Q: The target is a DUF6883 domain-containing protein from Methylobacterium.

Target sequence: MRDRVPPRIVPPAKLTDYLLRLDHPVGGSKAAFFQALGFSDSHLDVITAALIAHPDHNPVAEIERDRWGTRCVVRCRIRTPDGRDPCILTVWIVPPNETDVRLVTAYPDELR

Starting binder: QTYDEKVIKALENLKSPYDKMDIMLDVIKANGGYKKFMKKMSKKLRKILKKLYNMFKNSKVFKIILKKLQ

Structure prediction before any mutation:
């Protein structure tokens, strides 16, 4: 396999334990947002693929490097199963001396 | 189990401050912003979140997200 793009990682536990967990005491409303778009905790591959593709289909809105690594913000359209493809904000990090790009957060982004 | 205890447990289950930032931002949003939140929370939770907030407070990326939450 020839892979020139650093892998993007969405930890499965972040999905099952937070982003899709409807009864989470803090994140439940965020989980309701993602599940209303057609994402399911029964098919983690679907939301993982959508989040990983978000930086491929949208420009980087902000990038910052410091001793904590490189962080970037990506805004807007995410491809969703229900076809609404709303704007979200995703934040990604590459820790120092690492190549893996890891999801930090994802939020609804109603306004640009 | 109280709200503060649930939040503390959720934060302690994560090892990286970057993973904890996701939860911190949601808690700040749910409680009307950083200042209002810090007035309401237990001493233990306030200490944890203050440390996390101070770690990221000068970050451009973090400031952008805070603006959208407030």
């Amino acid at each position: 396999m020839r892979d020139r793009v650093p892998p993007r990682i969405v930890p499965p536990a972040k999905l099952t334990d937070y982003l899709l967990r409807l009864d989470h005491p803090v994140g439940g409303s965020k989980a309701a947002f993602f599940q209303a778009l057609g994402f399911s905790d029964s098919h983690l591959d679907v939301i993982t693929a959508a989040l990983i593709a978000h930086p491929d289909h949208n420009p980087v809105a902000e990038i910052e490097r410091d001793r904590w690594g490189t962080r970037c913000v990506v805004r807007c359209r995410i491809r969703t199963p229900d076809g609404r493809d709303p704007c979200i904000l995703t934040v990604w990090i590459v820790p120092p001396n690492e190549t893996d790009v890891r999801l930090v957060t994802a939020y609804p982004d109603e306004l640009r | 189990q109280t709200y503060d205890e649930k939040v503390i447990k959720a934060l302690e289950n994560l090892k990286s401050p970057y993973d904890k930032m996701d939860i911190m931002l949601d808690v700040i949003k749910a409680n009307g912003g950083y200042k209002k939140f810090m007035k309401k929370m237990s001493k233990k939770l306030r200490k944890i979140l203050k440390k996390l907030y101070n770690m990221f407070k000068n970050s451009k990326v973090f400031k952008i997200i805070l603006k959208k939450l407030q």

All structures and binding outcomes here are computed, not measured.

Should the binder's Asp26→Ile/Val61→Tyr be considered a gain-of-binding variant?

A: No, it is predicted to lose binding heavily. Binder Asp26 normally hydrogen-bonds to target Tyr18 and Tyr107 and pairs with Lys30, while binder Val61 nestles against target Glu64, Arg71, Val73 and Val91. The variant has no reliable placement. Tyrosine may be too bulky, but neither substitution is isolated.

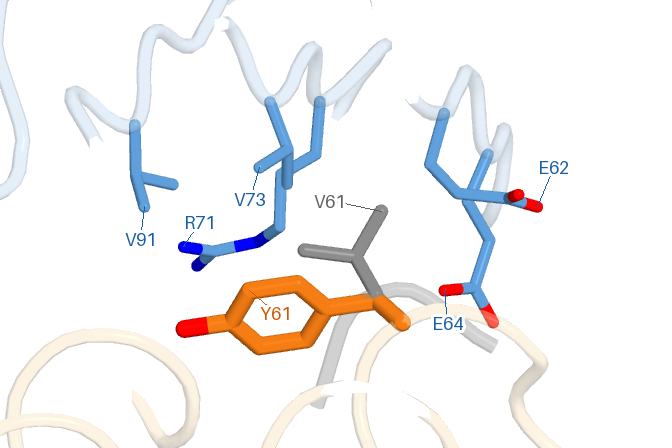
Binder Val61→Tyr near target Glu64, Arg71, Val73 and Val91, with the old side chain gray, the new orange and target residues blue. Each close-up shows one of several predicted models, with close polar atoms joined by dashes; only those that persist from model to model count as bonds in the text.

Q: Will the target be bound less tightly after Asp26→Tyr/Ser59→Tyr?

A: Yes, less tightly, by prediction. Besides replacing Asp26, this removes the binder loop serine that hydrogen-bonds to target Glu64 and Arg71. Losing both sets of polar contacts may be the cost, though where the tyrosines settle is uncertain.

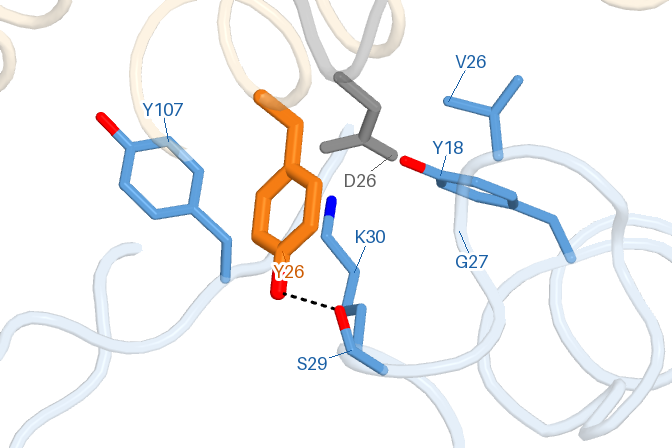
Binder Asp26→Tyr near target Tyr18, Lys30 and Tyr107.

Q: After Asp19→Glu/Lys68→Asp, does the binder bind more or less avidly?

A: Apparently neither; predicted binding looks unchanged. Either acid at binder position 19 only grazes target Lys14. Replacing binder Lys68 gives up target Leu89 and a salt bridge to Asp109, but removes a positive charge near target Arg75, which may compensate.

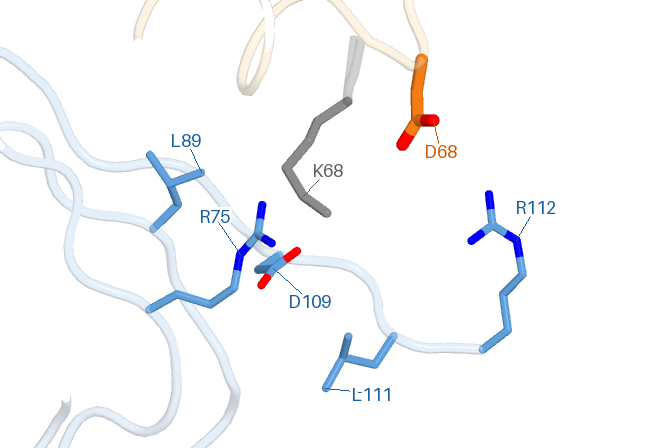
Binder Lys68→Asp near target Arg75, Leu89 and Asp109.

Q: Is Asp19→Leu/Asp22→Leu a gain-of-binding variant?

A: No, it loses predicted binding. Asp22, on binder helix 2, forms salt bridges with target Lys14 and Lys30 and a hydrogen bond with Thr105. Leucine can supply none of these, a plausible cause, although the complex cannot be modelled with confidence.

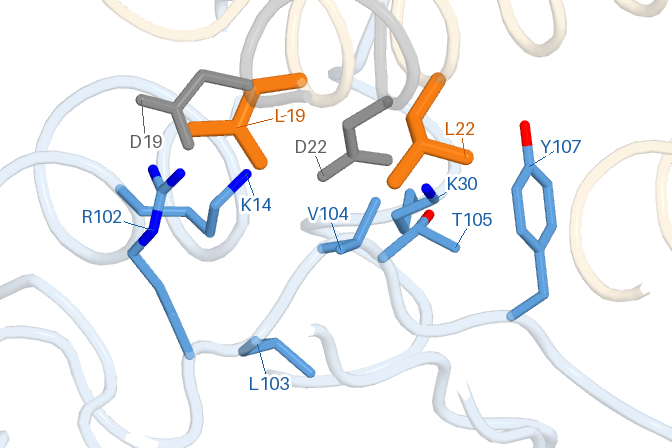
Binder Asp19→Leu/Asp22→Leu, overlaid on the earlier design's pose, near target Lys14, Lys30 and Thr105.

Q: Will the target be held less tightly after Tyr18→Arg/Leu25→Lys in the binder?

A: Yes, a looser hold is expected. Binder Tyr18 lies against target Trp68 and Ile93, and binder Leu25 against target Tyr107. No dependable arrangement emerges for the replacements, but two positive charges may suit these largely nonpolar partners poorly.

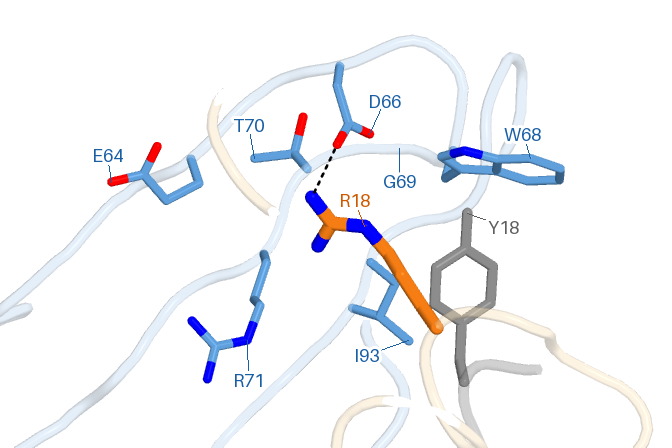
Binder Tyr18→Arg near target Trp68, Arg71 and Ile93.

Q: After Thr2→Ser/Ile23→Leu, is binding more or less avid?

A: Neither, the prediction suggests. Binder position 2 has no lasting target contact either way. Leucine at 23 meets target Tyr18 and Val26 as isoleucine does, preserving the hydrophobic contact.

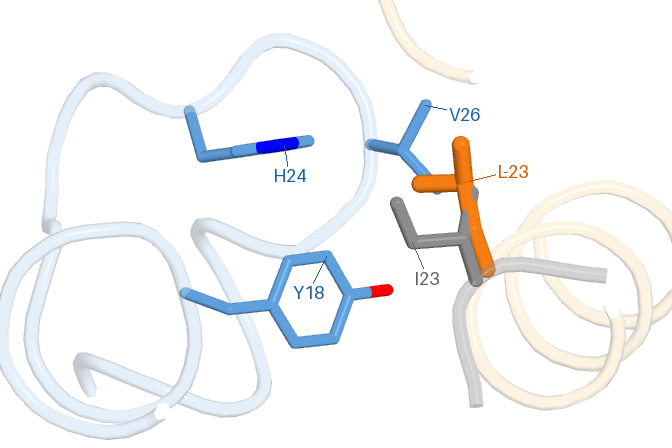
Binder Ile23→Leu near target Tyr18, His24 and Val26.

Q: Should Asp19→Glu alone count as a gain of binding?

A: No, it is computed to be neutral. The binder's faint contact with target Lys14 disappears, as does its hydrogen bond to the backbone of target Trp68, apparently at little cost.

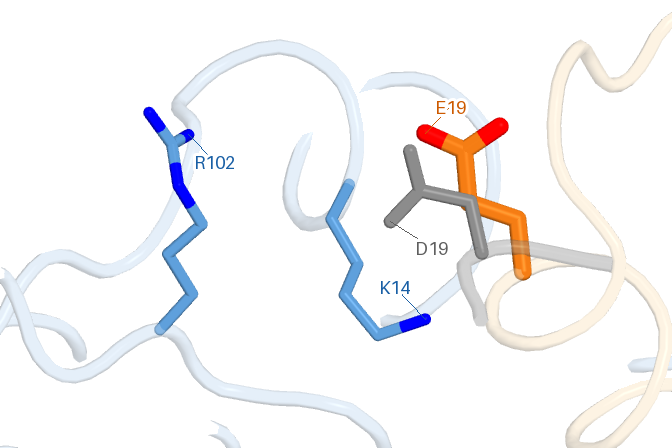
Binder Asp19→Glu near target Lys14 and Arg102.

Q: Will the target be bound less tightly after Lys60→Ser?

A: No, about equally tightly in the model. On binder helix 5, serine trades a salt bridge with target Glu62 for a hydrogen bond, and the backbone bond to target Glu64 persists. The positive charge seems dispensable.

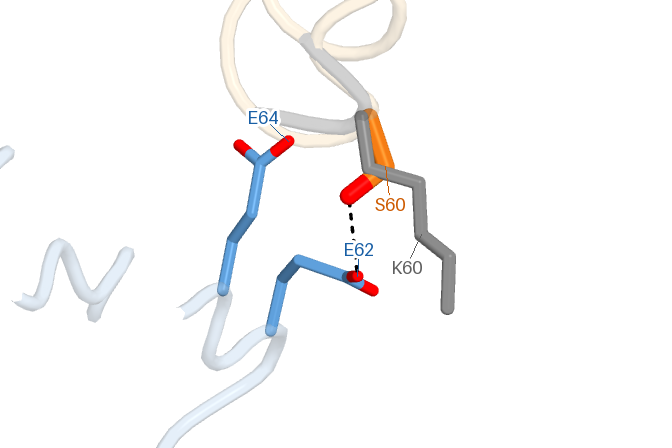
Binder Lys60→Ser near target Glu62 and Glu64.

Q: With Asp19→Gln/Asp22→Pro, does the binder bind more or less avidly?

A: Apparently neither; modelled binding holds level. Binder Gln19 makes no stable contact, while Pro22 exchanges aspartate's polar bonds for packing against target Val104 and Thr105. Binder Pro17 also reaches target Trp68. The new packing may offset the losses.

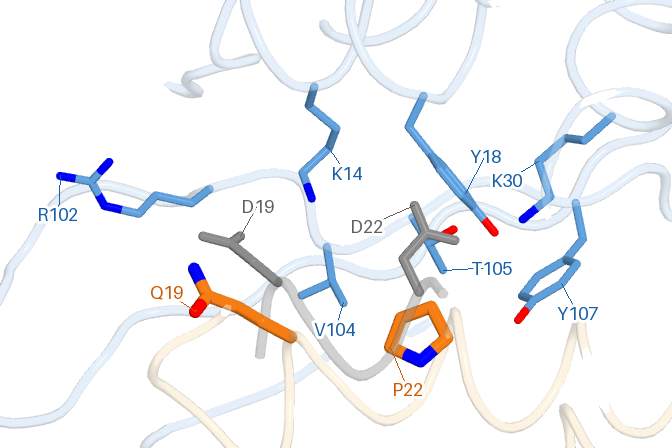
Binder Asp19→Gln/Asp22→Pro near target Lys14, Lys30, Val104 and Thr105.

Q: Should Asp26→Leu be considered a gain-of-binding variant?

A: No, predicted binding is neutral. Leucine gives up aspartate's hydrogen bonds and salt bridge but rests against target Tyr18, Val26 and Lys30. This spot seems to accept nonpolar contact in their place.

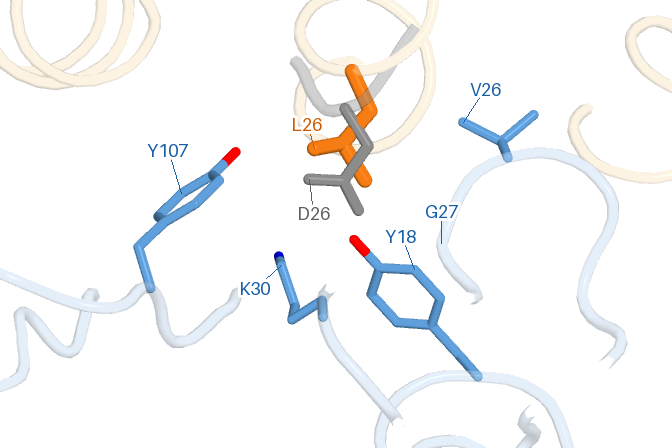
Binder Asp26→Leu near target Tyr18, Val26 and Lys30.

Q: Will the target be bound less tightly after Asp26→Glu/Lys68→Ile?

A: No, more tightly, by prediction, so this becomes the template, the design that further substitutions build on. Binder Glu26 keeps the salt bridge to target Lys30 and touches target Val26, while binder Asp22 takes over hydrogen bonding to target Tyr18. Binder Ile68 loses the salt bridge to target Asp109 but still contacts it and Leu89, without placing a like charge beside Arg75. Either substitution could be responsible.

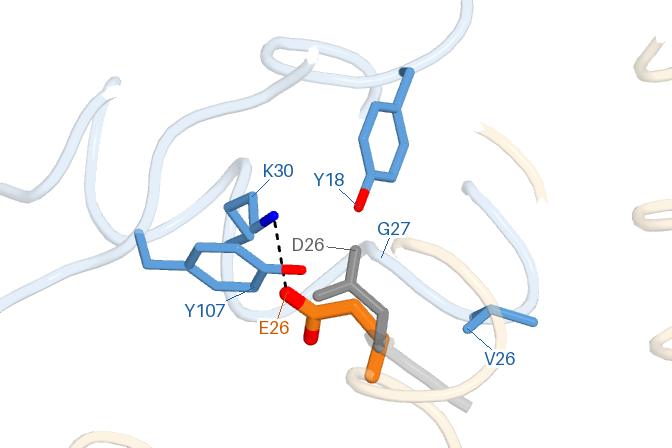
Binder Asp26→Glu near target Tyr18, Val26, Lys30 and Tyr107.

Q: After Asp22→Val/Val61→Tyr, does this template bind more or less avidly?

A: Far less avidly, the prediction suggests, with no trustworthy bound structure. Valine cannot reproduce binder Asp22's bonds to target Tyr18, Lys30, Thr105 and Tyr107, and tyrosine may crowd target Val73 and Val91. Their effects cannot be separated.

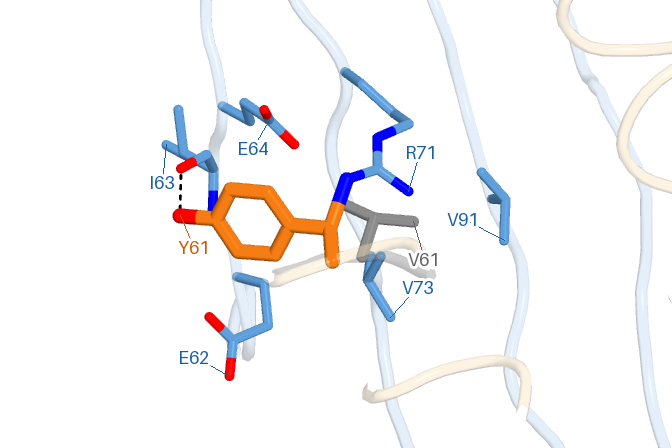
Binder Val61→Tyr near target Glu64, Val73 and Val91.

Q: Is Pro17→Val a gain-of-binding variant?

A: No, a large loss is predicted. Binder Pro17 only brushes target Trp68, and the variant's placement is uncertain, so contacts do not explain this. Proline's rigid backbone may help shape helix 2.

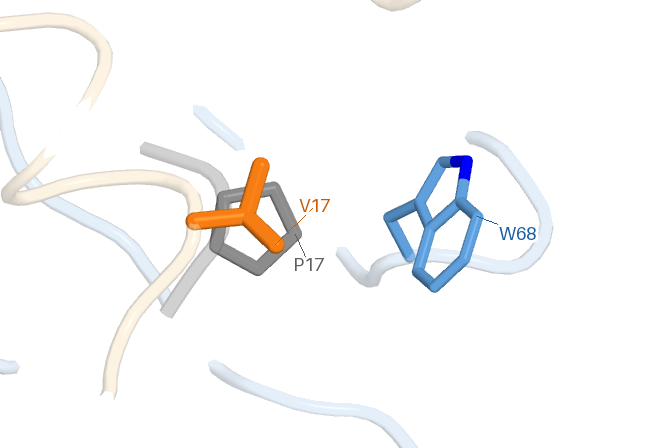
Binder Pro17→Val near target Trp68.

Q: Will the target be held less tightly after Asp22→Met/Lys60→Ser?

A: Yes, much less tightly in the model, which finds no convincing fit. Binder Lys60 touches target Glu62, but serine there is neutral in the starting design. Suspicion therefore falls on methionine, which cannot maintain binder Asp22's polar network.

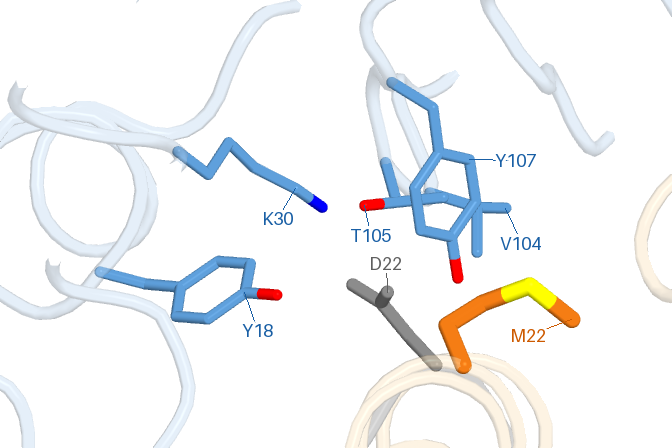
Binder Asp22→Met near target Tyr18, Lys30, Thr105 and Tyr107.

Q: After Asp22→Leu alone, is binding more or less avid?

A: Far less avid, by computation, and here a single substitution is responsible. Leucine's own contacts are unresolved, but it probably leaves target Tyr18, Lys30, Thr105 and Tyr107 without their shared polar partner.

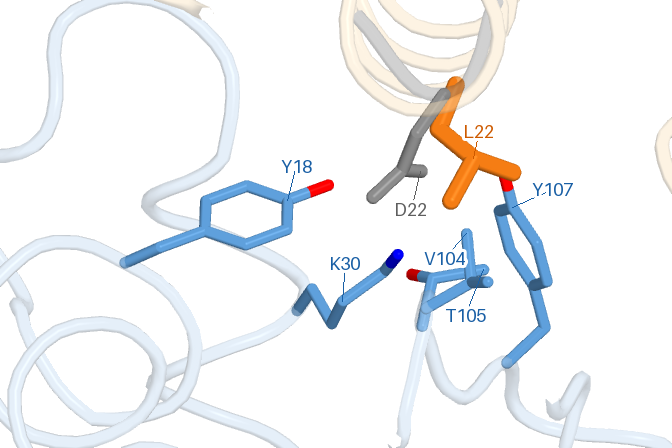
Binder Asp22→Leu, overlaid on the template's pose, near target Tyr18, Lys30, Thr105 and Tyr107.

Q: Should Glu26→Arg/Val27→Phe be considered a gain-of-binding variant?

A: No, predicted binding falls sharply. Both original binder residues touch target Val26, and the glutamate pairs with target Lys30. Arginine may repel that lysine and phenylalanine may be too large, but there is no reliable structure to settle it.

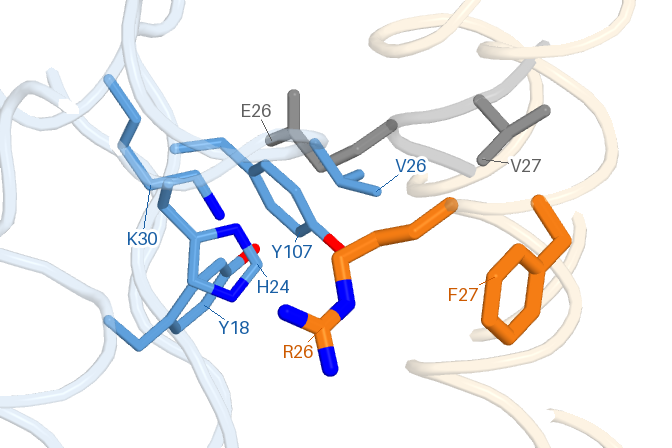
Binder Glu26→Arg/Val27→Phe near target His24, Val26 and Lys30.

Q: Will the target be bound less tightly after Phe37→Val?

A: No, tighter binding is predicted, and Val37 joins the template. Neither side chain, on binder helix 3, holds a target contact. Elsewhere, binder Val7 now meets target Val26, and binder Phe56 meets target Trp68, so the smaller residue may let the helices settle differently.

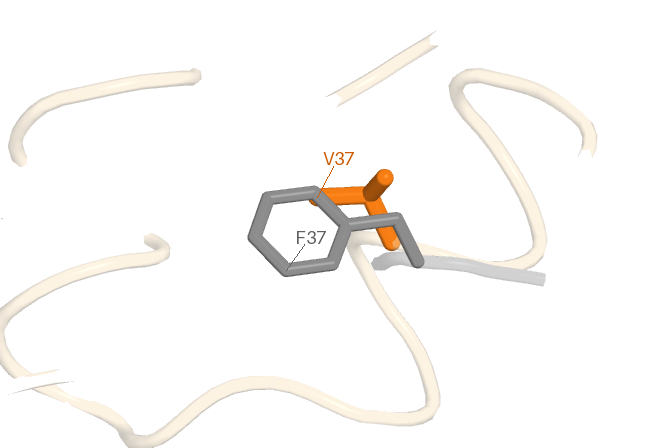
Binder Phe37→Val, with no target residue close enough to draw.

Q: After Ala10→Ile/Tyr18→Gln, does the binder bind more or less avidly?

A: More avidly, it seems from the prediction, and both are kept. On binder helix 1, Ile10 reaches target Pro25, which alanine does not. Binder Gln18 gives up tyrosine's contact with target Trp68 and hydrogen bonds to Asp66 and Arg71, but still lies against Arg71 and Ile93 and adds Val104. Neither substitution can be credited alone.

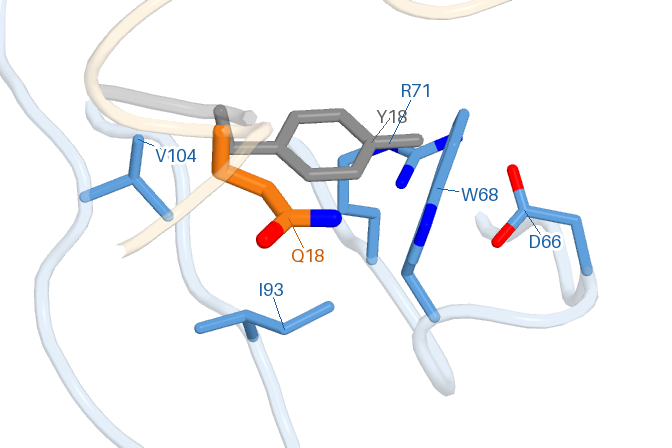
Binder Tyr18→Gln near target Trp68, Arg71, Ile93 and Val104.

Q: Which design is best overall?

A: The one carrying Ala10→Ile/Tyr18→Gln/Asp26→Glu/Phe37→Val/Lys68→Ile. Its interface is modelled confidently, and its predicted binding is far better than the starting binder's.

Final sequence: QTYDEKVIKILENLKSPQDKMDIMLEVIKANGGYKKVMKKMSKKLRKILKKLYNMFKNSKVFKIILKILQ

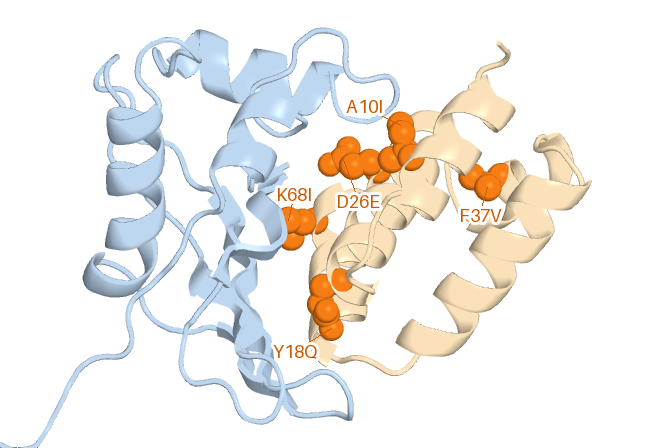
The final complex, with the target pale blue, the binder pale orange and side chains that differ from the start as orange spheres.

Q: What does this target want from a binder?

A: On helix 2, the predictions favor acids facing target Lys30: Asp22, which also bonds to target Tyr18, Thr105 and Tyr107, and Glu26. Beside them, binder Ile23 and Val27 cover target Val26. The starting design tolerates leucine at 23 or 26, and proline at 22 alongside Gln19.

On helix 5, they favor compact Val61 against target Val73 and uncharged Ile68 against target Leu89. The binder's Ile10, Gln18 and Val37 complete the preferred set, though the gains involving 10, 18, 26 and 68 are seen only in pairs. Binder positions 2, 19 and 60 accept other polar residues.

The predictions argue against leucine at binder position 22 and valine in place of Pro17. With less certainty, since they come in pairs, they also disfavor valine or methionine at 22, bulky aromatics at 26, 27, 59 or 61, and positive charges at 18, 25 or 26.